Student: The target is bacterial peptidyl-tRNA hydrolase: MSSRIVKQVIVMRKDLNMRKGKMIAQGAHASIAFLTRHATIEGNTLQTSVRNPEEVQEWMTKGFTKICLSVDSEEELDRVYQQALEDGLNATLITDSGLTEFGGVPTKTCCAIGPNLNTDIDKITKDLKLL

The starting antibody Fv is: VH: EVQLQQSGPELVKPGASVKMSCKASGYTFRSRIIHWVKQKPGQGLEWIGYIMPGSGETKYNEKFKGKATLTSDKSSSTAYMELSSLTSEDSAVYYCARLSLEAYWGQGTLVTVSA VL: DIVMTQSPATLSVTPGDRVSLSCRASQSISSLVHWYRQKSHESPRLLIKYGSILLSGIPSRFSGSGSGSDFTLSINSVEPEDVGVYYCQNSYEVEWTFGSGTKLEIK

Structure prediction before any mutation:
Amino acid sequence: MSSRIVKQVIVMRKDLNMRKGKMIAQGAHASIAFLTRHATIEGNTLQTSVRNPEEVQEWMTKGFTKICLSVDSEEELDRVYQQALEDGLNATLITDSGLTEFGGVPTKTCCAIGPNLNTDIDKITKDLKLL
Amino acid sequence: EVQLQQSGPELVKPGASVKMSCKASGYTFRSRIIHWVKQKPGQGLEWIGYIMPGSGETKYNEKFKGKATLTSDKSSSTAYMELSSLTSEDSAVYYCARLSLEAYWGQGTLVTVSA
Amino acid sequence: DIVMTQSPATLSVTPGDRVSLSCRASQSISSLVHWYRQKSHESPRLLIKYGSILLSGIPSRFSGSGSGSDFTLSINSVEPEDVGVYYCQNSYEVEWTFGSGTKLEIK
């Protein structure tokens, strides 16, 4: 219990019926986006800023836990993403350009919540189904 | 129990500044967004901006850039808003608020700007 | 900027009436709207989140509906304690925008 107090959750739109490879790529994008969206490189050092850096540090060095959950609509995705932002958590929303599977229409596919404390993430995601 | 306790009413002169406080309890202060909202007498609610105390991240309504400054002190679990160059248009009740699974609002701080 | 337009400005009703309060966003905001009631000399109280999710402790006579840009708060049978000003709030991208409010009065 105490050794796994932080996690990251990937919330995937199951209703889009994406192929497995597409879902993996979208989830990977979501998982790393909180680190990369504002990152700069100085020499051989990556610099970025995150919310709750102690929780992020714990996640990176212990357990590195990721959980995949699902939603069945854009509205559900929007609600969980927005709630995570309002709670002050790390959160990123992935919008796919649509070029491979959505007829060229930009499409919200998934979000990542965290890394953050399990208890903070659970308040938002506990009623969601596993992917 | 989550509570947001705001500082008492302020009577100030035009051109001065005022700094009000919002003391949080019942949750982890550093990891939660605090919003600030203005309400002039008999009027609606107007969003000023937010602060994330842990990182110092802020965002302001464009209308309040240069008027309001949001800061925080993690050791006292207190968020602050400073209003500068006060005019009669700044006379209002100012709320701090947190939106989570529930919403928590402070009781408001009345600012009166009077010559 | 997203503008939230509420109507009517004032609604005078008799206890037991069914009422509907309208809120329209200037663009689609998915279901990212919240509804508050503010009683005289009090802080706002959240009633409904994300268009339709009723908060704990709020009477079941309150409900919310709508998506996109057109939203409604309904009270099935108004009671005297429901008087106050009702605000809708857009929370799209963590920037808050409030409607101008609907004042609910008892005749």

Tutor: Every structure and outcome here is a computed prediction, and none has been tested in an experiment.

Student: Numbering each chain sequentially, VL Ser91 lies in CDR-L3, where its backbone hydrogen-bonds to target Gln82. Can you estimate whether S91N improves, impairs or maintains binding?

Tutor: It likely improves predicted binding. VL Asn91 keeps the backbone bond and adds a hydrogen bond to target Glu86. Elsewhere, VH Arg30 gains a salt bridge to target Glu54, while VH Ile33 and VL Leu32 lose some packing. The longer amide probably helps by donating a bond to the Glu86 carboxylate. This variant becomes the reference, the design that new swaps are made on and compared with.

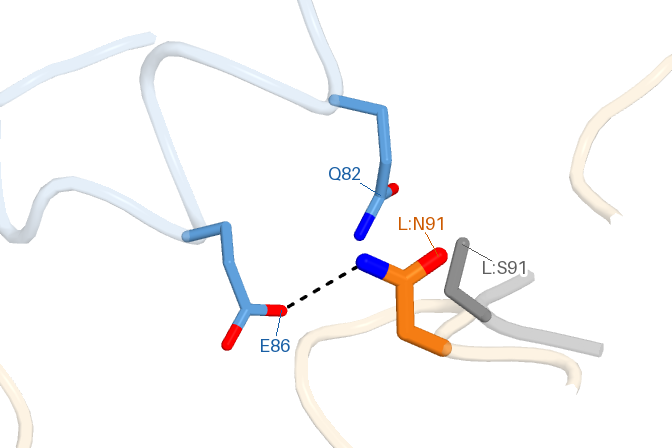
VL S91N beside target Gln82 and Glu86, with the old side chain gray, the new one orange and target residues blue. Throughout, dashed lines are the polar contacts of just the one model drawn; the description keeps to bonds found in a majority of the models.

Student: Next door, VL Tyr92 only grazes target Gln82. If Y92N were the only difference from the reference, would binding remain the same?

Tutor: No, it is predicted to increase. VL Asn92 also just grazes Gln82, but its surroundings shift. VL Glu93 now rests against target Tyr81 and VL Leu32 regains target Asp78, while VH Ser100 loses its hydrogen bond to target Asp87, and VL Ser30 and Tyr50 lose some packing. Removing a bulky, little-used ring may let the loop settle differently. The reference now carries both S91N and Y92N.

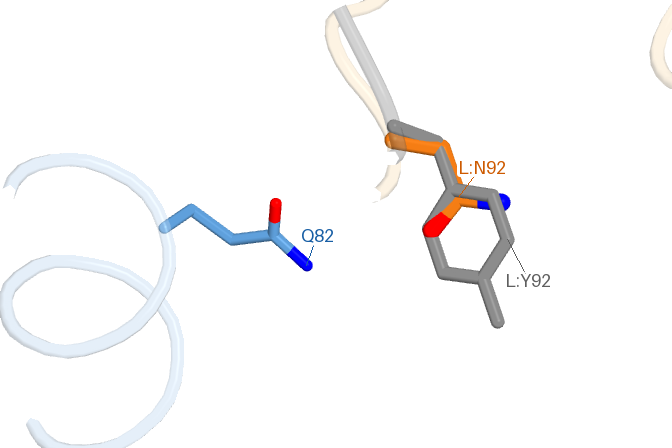
VL Y92N beside target Gln82.

Student: In CDR-H2, VH Met52 lies against target Arg51 and Gly88. Does the M52N variant retain less affinity than the reference?

Tutor: Yes, it is expected to retain less. VH Asn52 hardly reaches either residue, and VL Trp96 stops packing against target Glu86. A short polar amide probably cannot cover these target loops as the long, flexible methionine does, so Met52 stays.

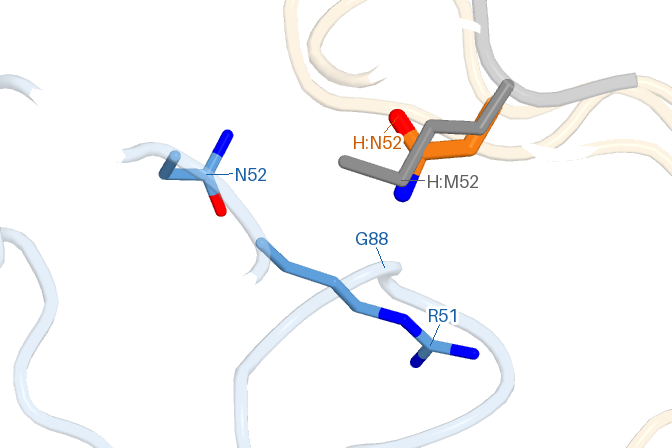
VH M52N with target Arg51, Asn52 and Gly88.

Student: VL Tyr50, in CDR-L2, leans on target Arg79 and hydrogen-bonds to target Gln83. Is Y50W a gain-of-affinity swap?

Tutor: No, predicted affinity is about unchanged. VL Trp50 covers target Arg79, Gln82 and Gln83 and makes a backbone hydrogen bond to Arg79, but the bond to Gln83 is gone. The gains and the loss may cancel, and the reference keeps tyrosine.

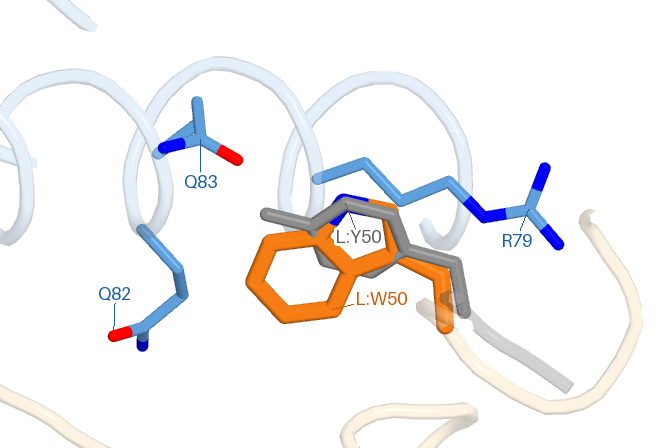
VL Y50W with target Arg79, Gln82 and Gln83.

Student: VH Ile33, in CDR-H1, sits against target Gly88. Would you expect I33M to improve, impair or maintain binding?

Tutor: It is expected to impair it. VH Met33 brushes target Arg51, Leu85, Glu86 and Gly88 without settling on any, and VL Trp96 loses its packing against Glu86. Glycine has no side chain, and compact, branched isoleucine may fit its exposed backbone better than a flexible chain does. Ile33 stays.

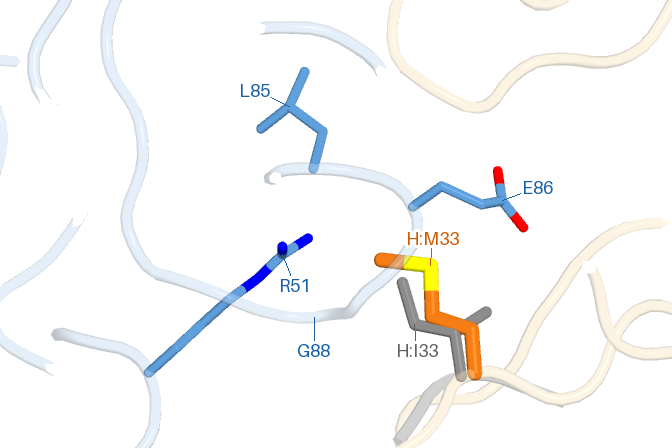
VH I33M with target Arg51, Leu85, Glu86 and Gly88.

Student: In the same loop, VH Ser31 makes only glancing contact with target Asn52, Asp87 and Gly88. With S31Y as the only difference, would binding remain the same?

Tutor: Yes, modelled binding stays about the same. VH Tyr31 does spread over target Asn52, Pro53 and Glu54, and hydrogen-bonds to Glu54. These contacts may only repay the cost of displacing water from a polar patch. The swap is not carried forward.

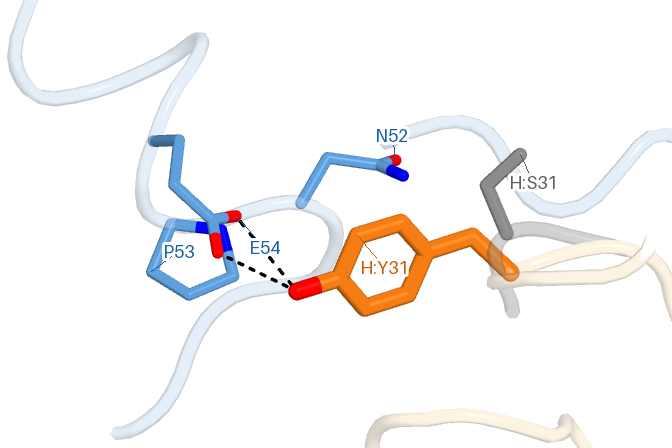
VH S31Y with target Asn52, Pro53 and Glu54.

Student: VH has its own Tyr50, in CDR-H2, which just skims target Arg51. Does the VH Y50L variant retain less affinity than the reference?

Tutor: Yes, it is predicted to retain less. VH Leu50 has no lasting contact with the target, and although a few contacts appear elsewhere, VL Trp96 no longer packs against target Glu86. The ring may matter as a support for neighboring binder side chains, so tyrosine is kept.

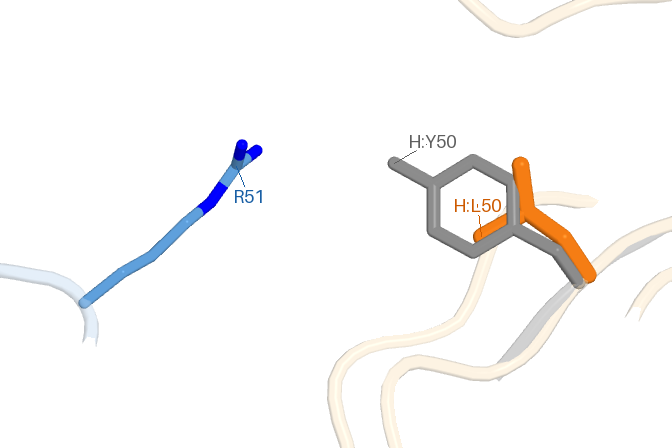
VH Y50L near target Arg51.

Student: Back at VH Ser31, with its faint contacts to target Asn52, Asp87 and Gly88, is S31T a gain-of-affinity swap?

Tutor: No, computed affinity is essentially unchanged. VH Thr31 lightly touches the same residues, plus target Glu55. Since serine, threonine and tyrosine fare alike, this position seems to contribute little. Serine stays.

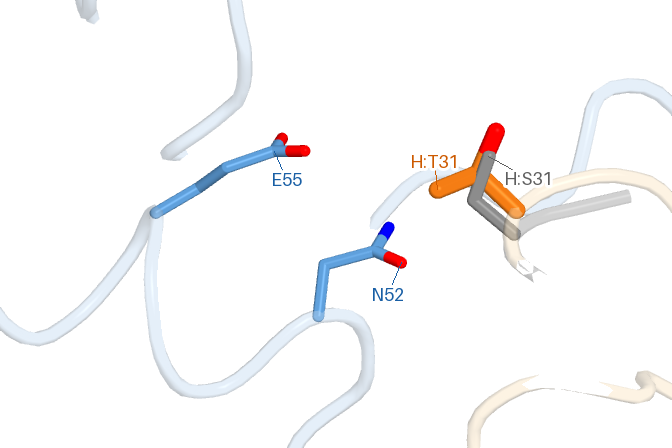
VH S31T near target Asn52 and Glu55.

Student: VL Leu32, in CDR-L1, nestles against target Asp78 and Gln82. What is your estimate for L32E: improved, impaired or maintained binding?

Tutor: Likely impaired, by the prediction. VL Glu32 keeps contact with Gln82 but loses Asp78, and the backbone of VH Ser100 loses its hydrogen bond to target Gln83. A carboxylate is probably unwelcome near the acidic Asp78, and costly to bury where leucine fits. The swap is dropped.

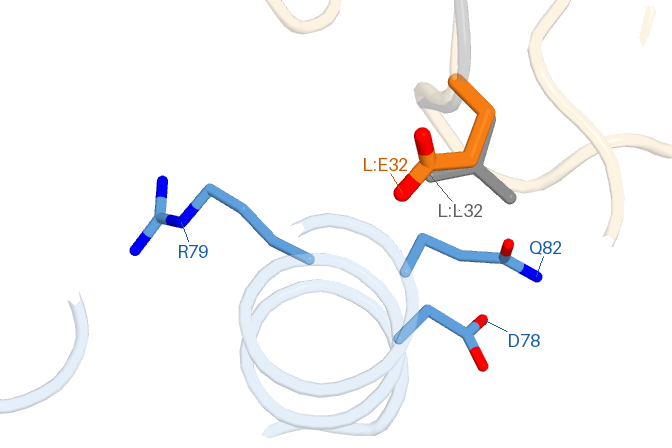
VL L32E with target Asp78, Arg79 and Gln82.

Student: In the reference, VH Arg30 of CDR-H1 only brushes target Glu54. If R30V were the sole change, would binding remain the same?

Tutor: Yes, it is predicted to stay much the same, although VH Val30 makes no stable target contact. This suggests that the salt bridge seen earlier from Arg30 is dispensable, as exposed ion pairs often are. The reference keeps arginine.

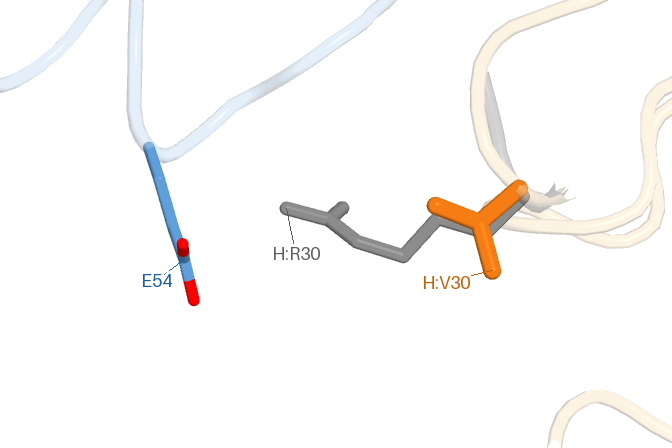
VH R30V near target Glu54.

Student: VL Ile53, in CDR-L2, rests on target Arg79. Does the I53T variant retain less affinity than the reference?

Tutor: No, it retains about the same predicted affinity. VL Thr53 loses that contact, and VH Ser100 loses its backbone bond to target Gln83. However, VL Ser30 and Tyr50 gain packing against target Asp78 and Gln83 respectively, which may compensate. Ile53 remains.

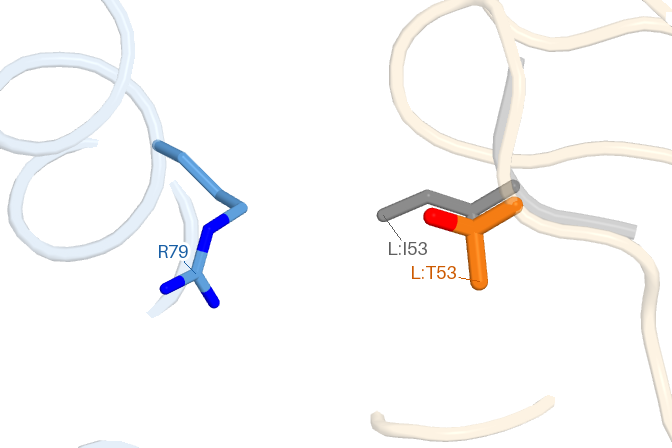
VL I53T near target Arg79.

Student: Returning to VL Leu32, which lies against target Asp78 and Gln82, is L32R a gain-of-affinity swap?

Tutor: No, it sharply reduces predicted affinity. VL Arg32 loses leucine's packing, forms no salt bridge with Asp78, and ends up near the positive charge of target Lys108. VL Tyr50 also loses its bond to target Gln83, and VL Trp96 its packing against target Glu86. Repulsion and bulk probably both contribute. With either charge faring worse, this spot appears to prefer a neutral side chain, and leucine stays.

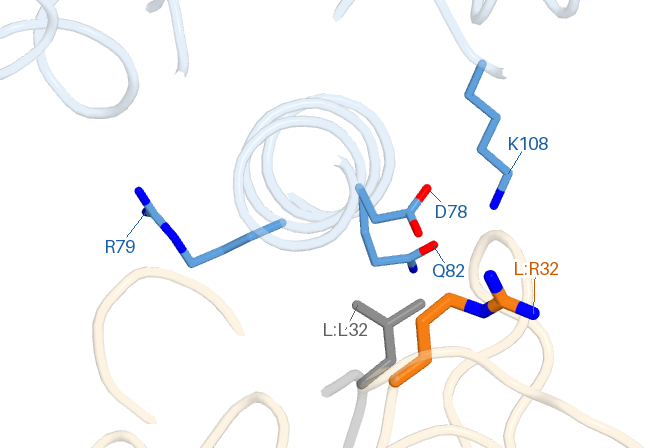
VL L32R with target Asp78, Arg79, Gln82 and Lys108.

Student: VL Tyr50 still contacts target Arg79 and hydrogen-bonds to target Gln83. Can you estimate whether Y50N improves, impairs or maintains binding?

Tutor: It likely maintains modelled binding. VL Asn50 keeps the Arg79 contact without the hydrogen bond. VH Leu101 now packs against Gln83, and VL Ser30 replaces VL Leu32 against target Asp78. As tryptophan is tolerated too, neither the ring nor its bond to Gln83 seems essential. The reference is unchanged.

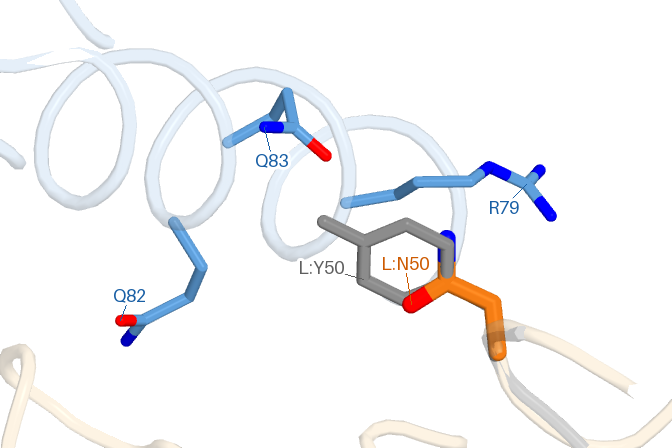
VL Y50N with target Arg79, Gln82 and Gln83.

Student: VL Asn91 hydrogen-bonds to target Glu86 in the reference. If N91I were the only difference, would binding remain the same?

Tutor: No, it is expected to decrease. VL Ile91 packs against target Gln82 and bonds to it through the backbone, but its side chain has no donor for Glu86. VL Glu93 also loses its hold on target Tyr81. That asparagine beats both serine and isoleucine suggests the Glu86 bond matters, and Asn91 stays.

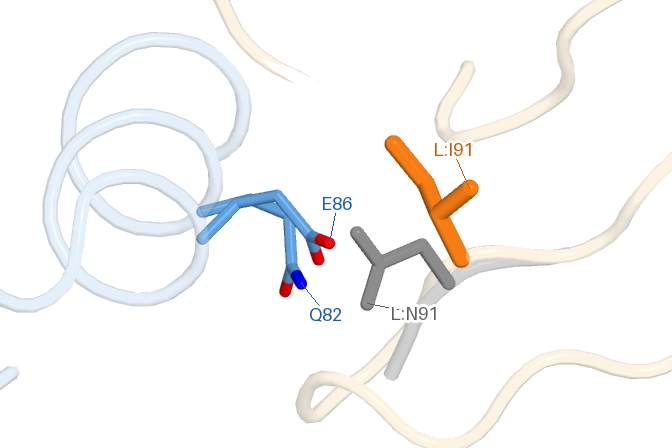
VL N91I with target Gln82 and Glu86.

Student: VH Tyr50 has just that light touch on target Arg51. Does the VH Y50F variant retain less affinity than the reference?

Tutor: No, its computed affinity is about the same. VH Phe50 has no persistent target contact, while VH Leu101 gains packing against target Lys123. Phenylalanine is tolerated where leucine is not, which points to a structural role for the ring and little need for the hydroxyl. The swap is not adopted.

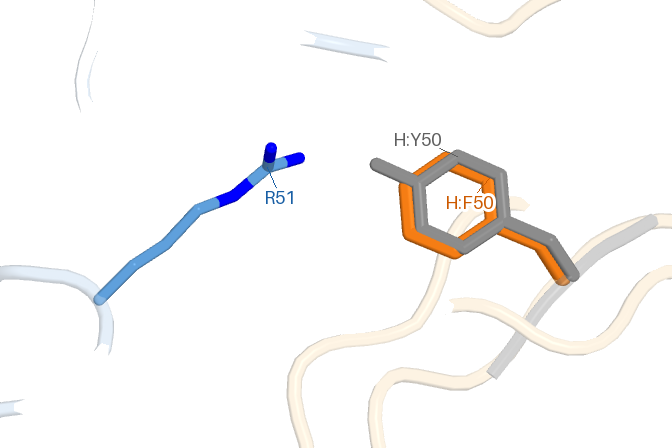
VH Y50F near target Arg51.

Student: Which design comes out best overall?

Tutor: The one carrying VL S91N and Y92N. It is predicted to bind better than the start, and its interface is modelled with confidence: VH: EVQLQQSGPELVKPGASVKMSCKASGYTFRSRIIHWVKQKPGQGLEWIGYIMPGSGETKYNEKFKGKATLTSDKSSSTAYMELSSLTSEDSAVYYCARLSLEAYWGQGTLVTVSA VL: DIVMTQSPATLSVTPGDRVSLSCRASQSISSLVHWYRQKSHESPRLLIKYGSILLSGIPSRFSGSGSGSDFTLSINSVEPEDVGVYYCQNNNEVEWTFGSGTKLEIK

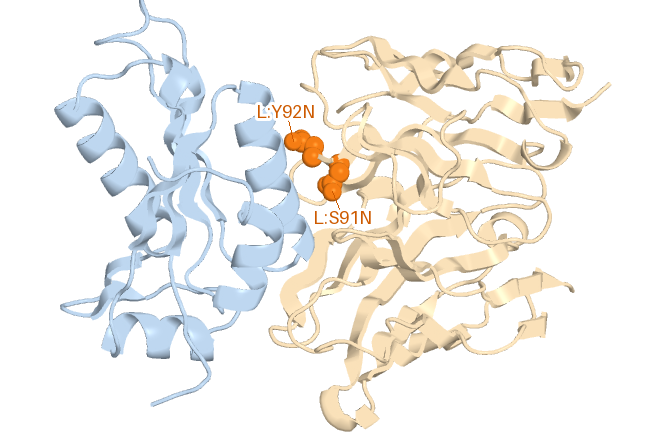
The whole final complex, with the target pale blue, the binder pale orange and the side chains from VL S91N and Y92N as orange spheres.

Student: So what does this target want from a binder?

Tutor: The predictions favor surrounding target Glu86, on its helix, with hydrogen-bond donors from VH His35, VL Asn91 and VL Trp96, backed by nonpolar VH Leu99 and VL Val94. They prefer asparagine to tyrosine at VL 92, with VL Glu93 engaging target Tyr81. The best design also keeps salt bridges from VH Arg32 to target Asp120 and from VH Glu57 to target Arg51, though no swap tests them.

They also favor well-fitted nonpolar side chains: VL Leu32 against target Asp78 and Gln82, VH Ile33 and Met52 over target Gly88, and an aromatic ring at VH 50. VH 30 and 31 and VL 50 and 53 tolerate the swaps tried, so extra contacts alone need not raise predicted affinity.

They disfavor a charge at VL 32, especially arginine, losing the donor at VL 91, and methionine at VH 33, leucine at VH 50 or asparagine at VH 52. Several of these swaps also loosen VL Trp96 from target Glu86, so that packing appears worth protecting even when the swap lies in another loop.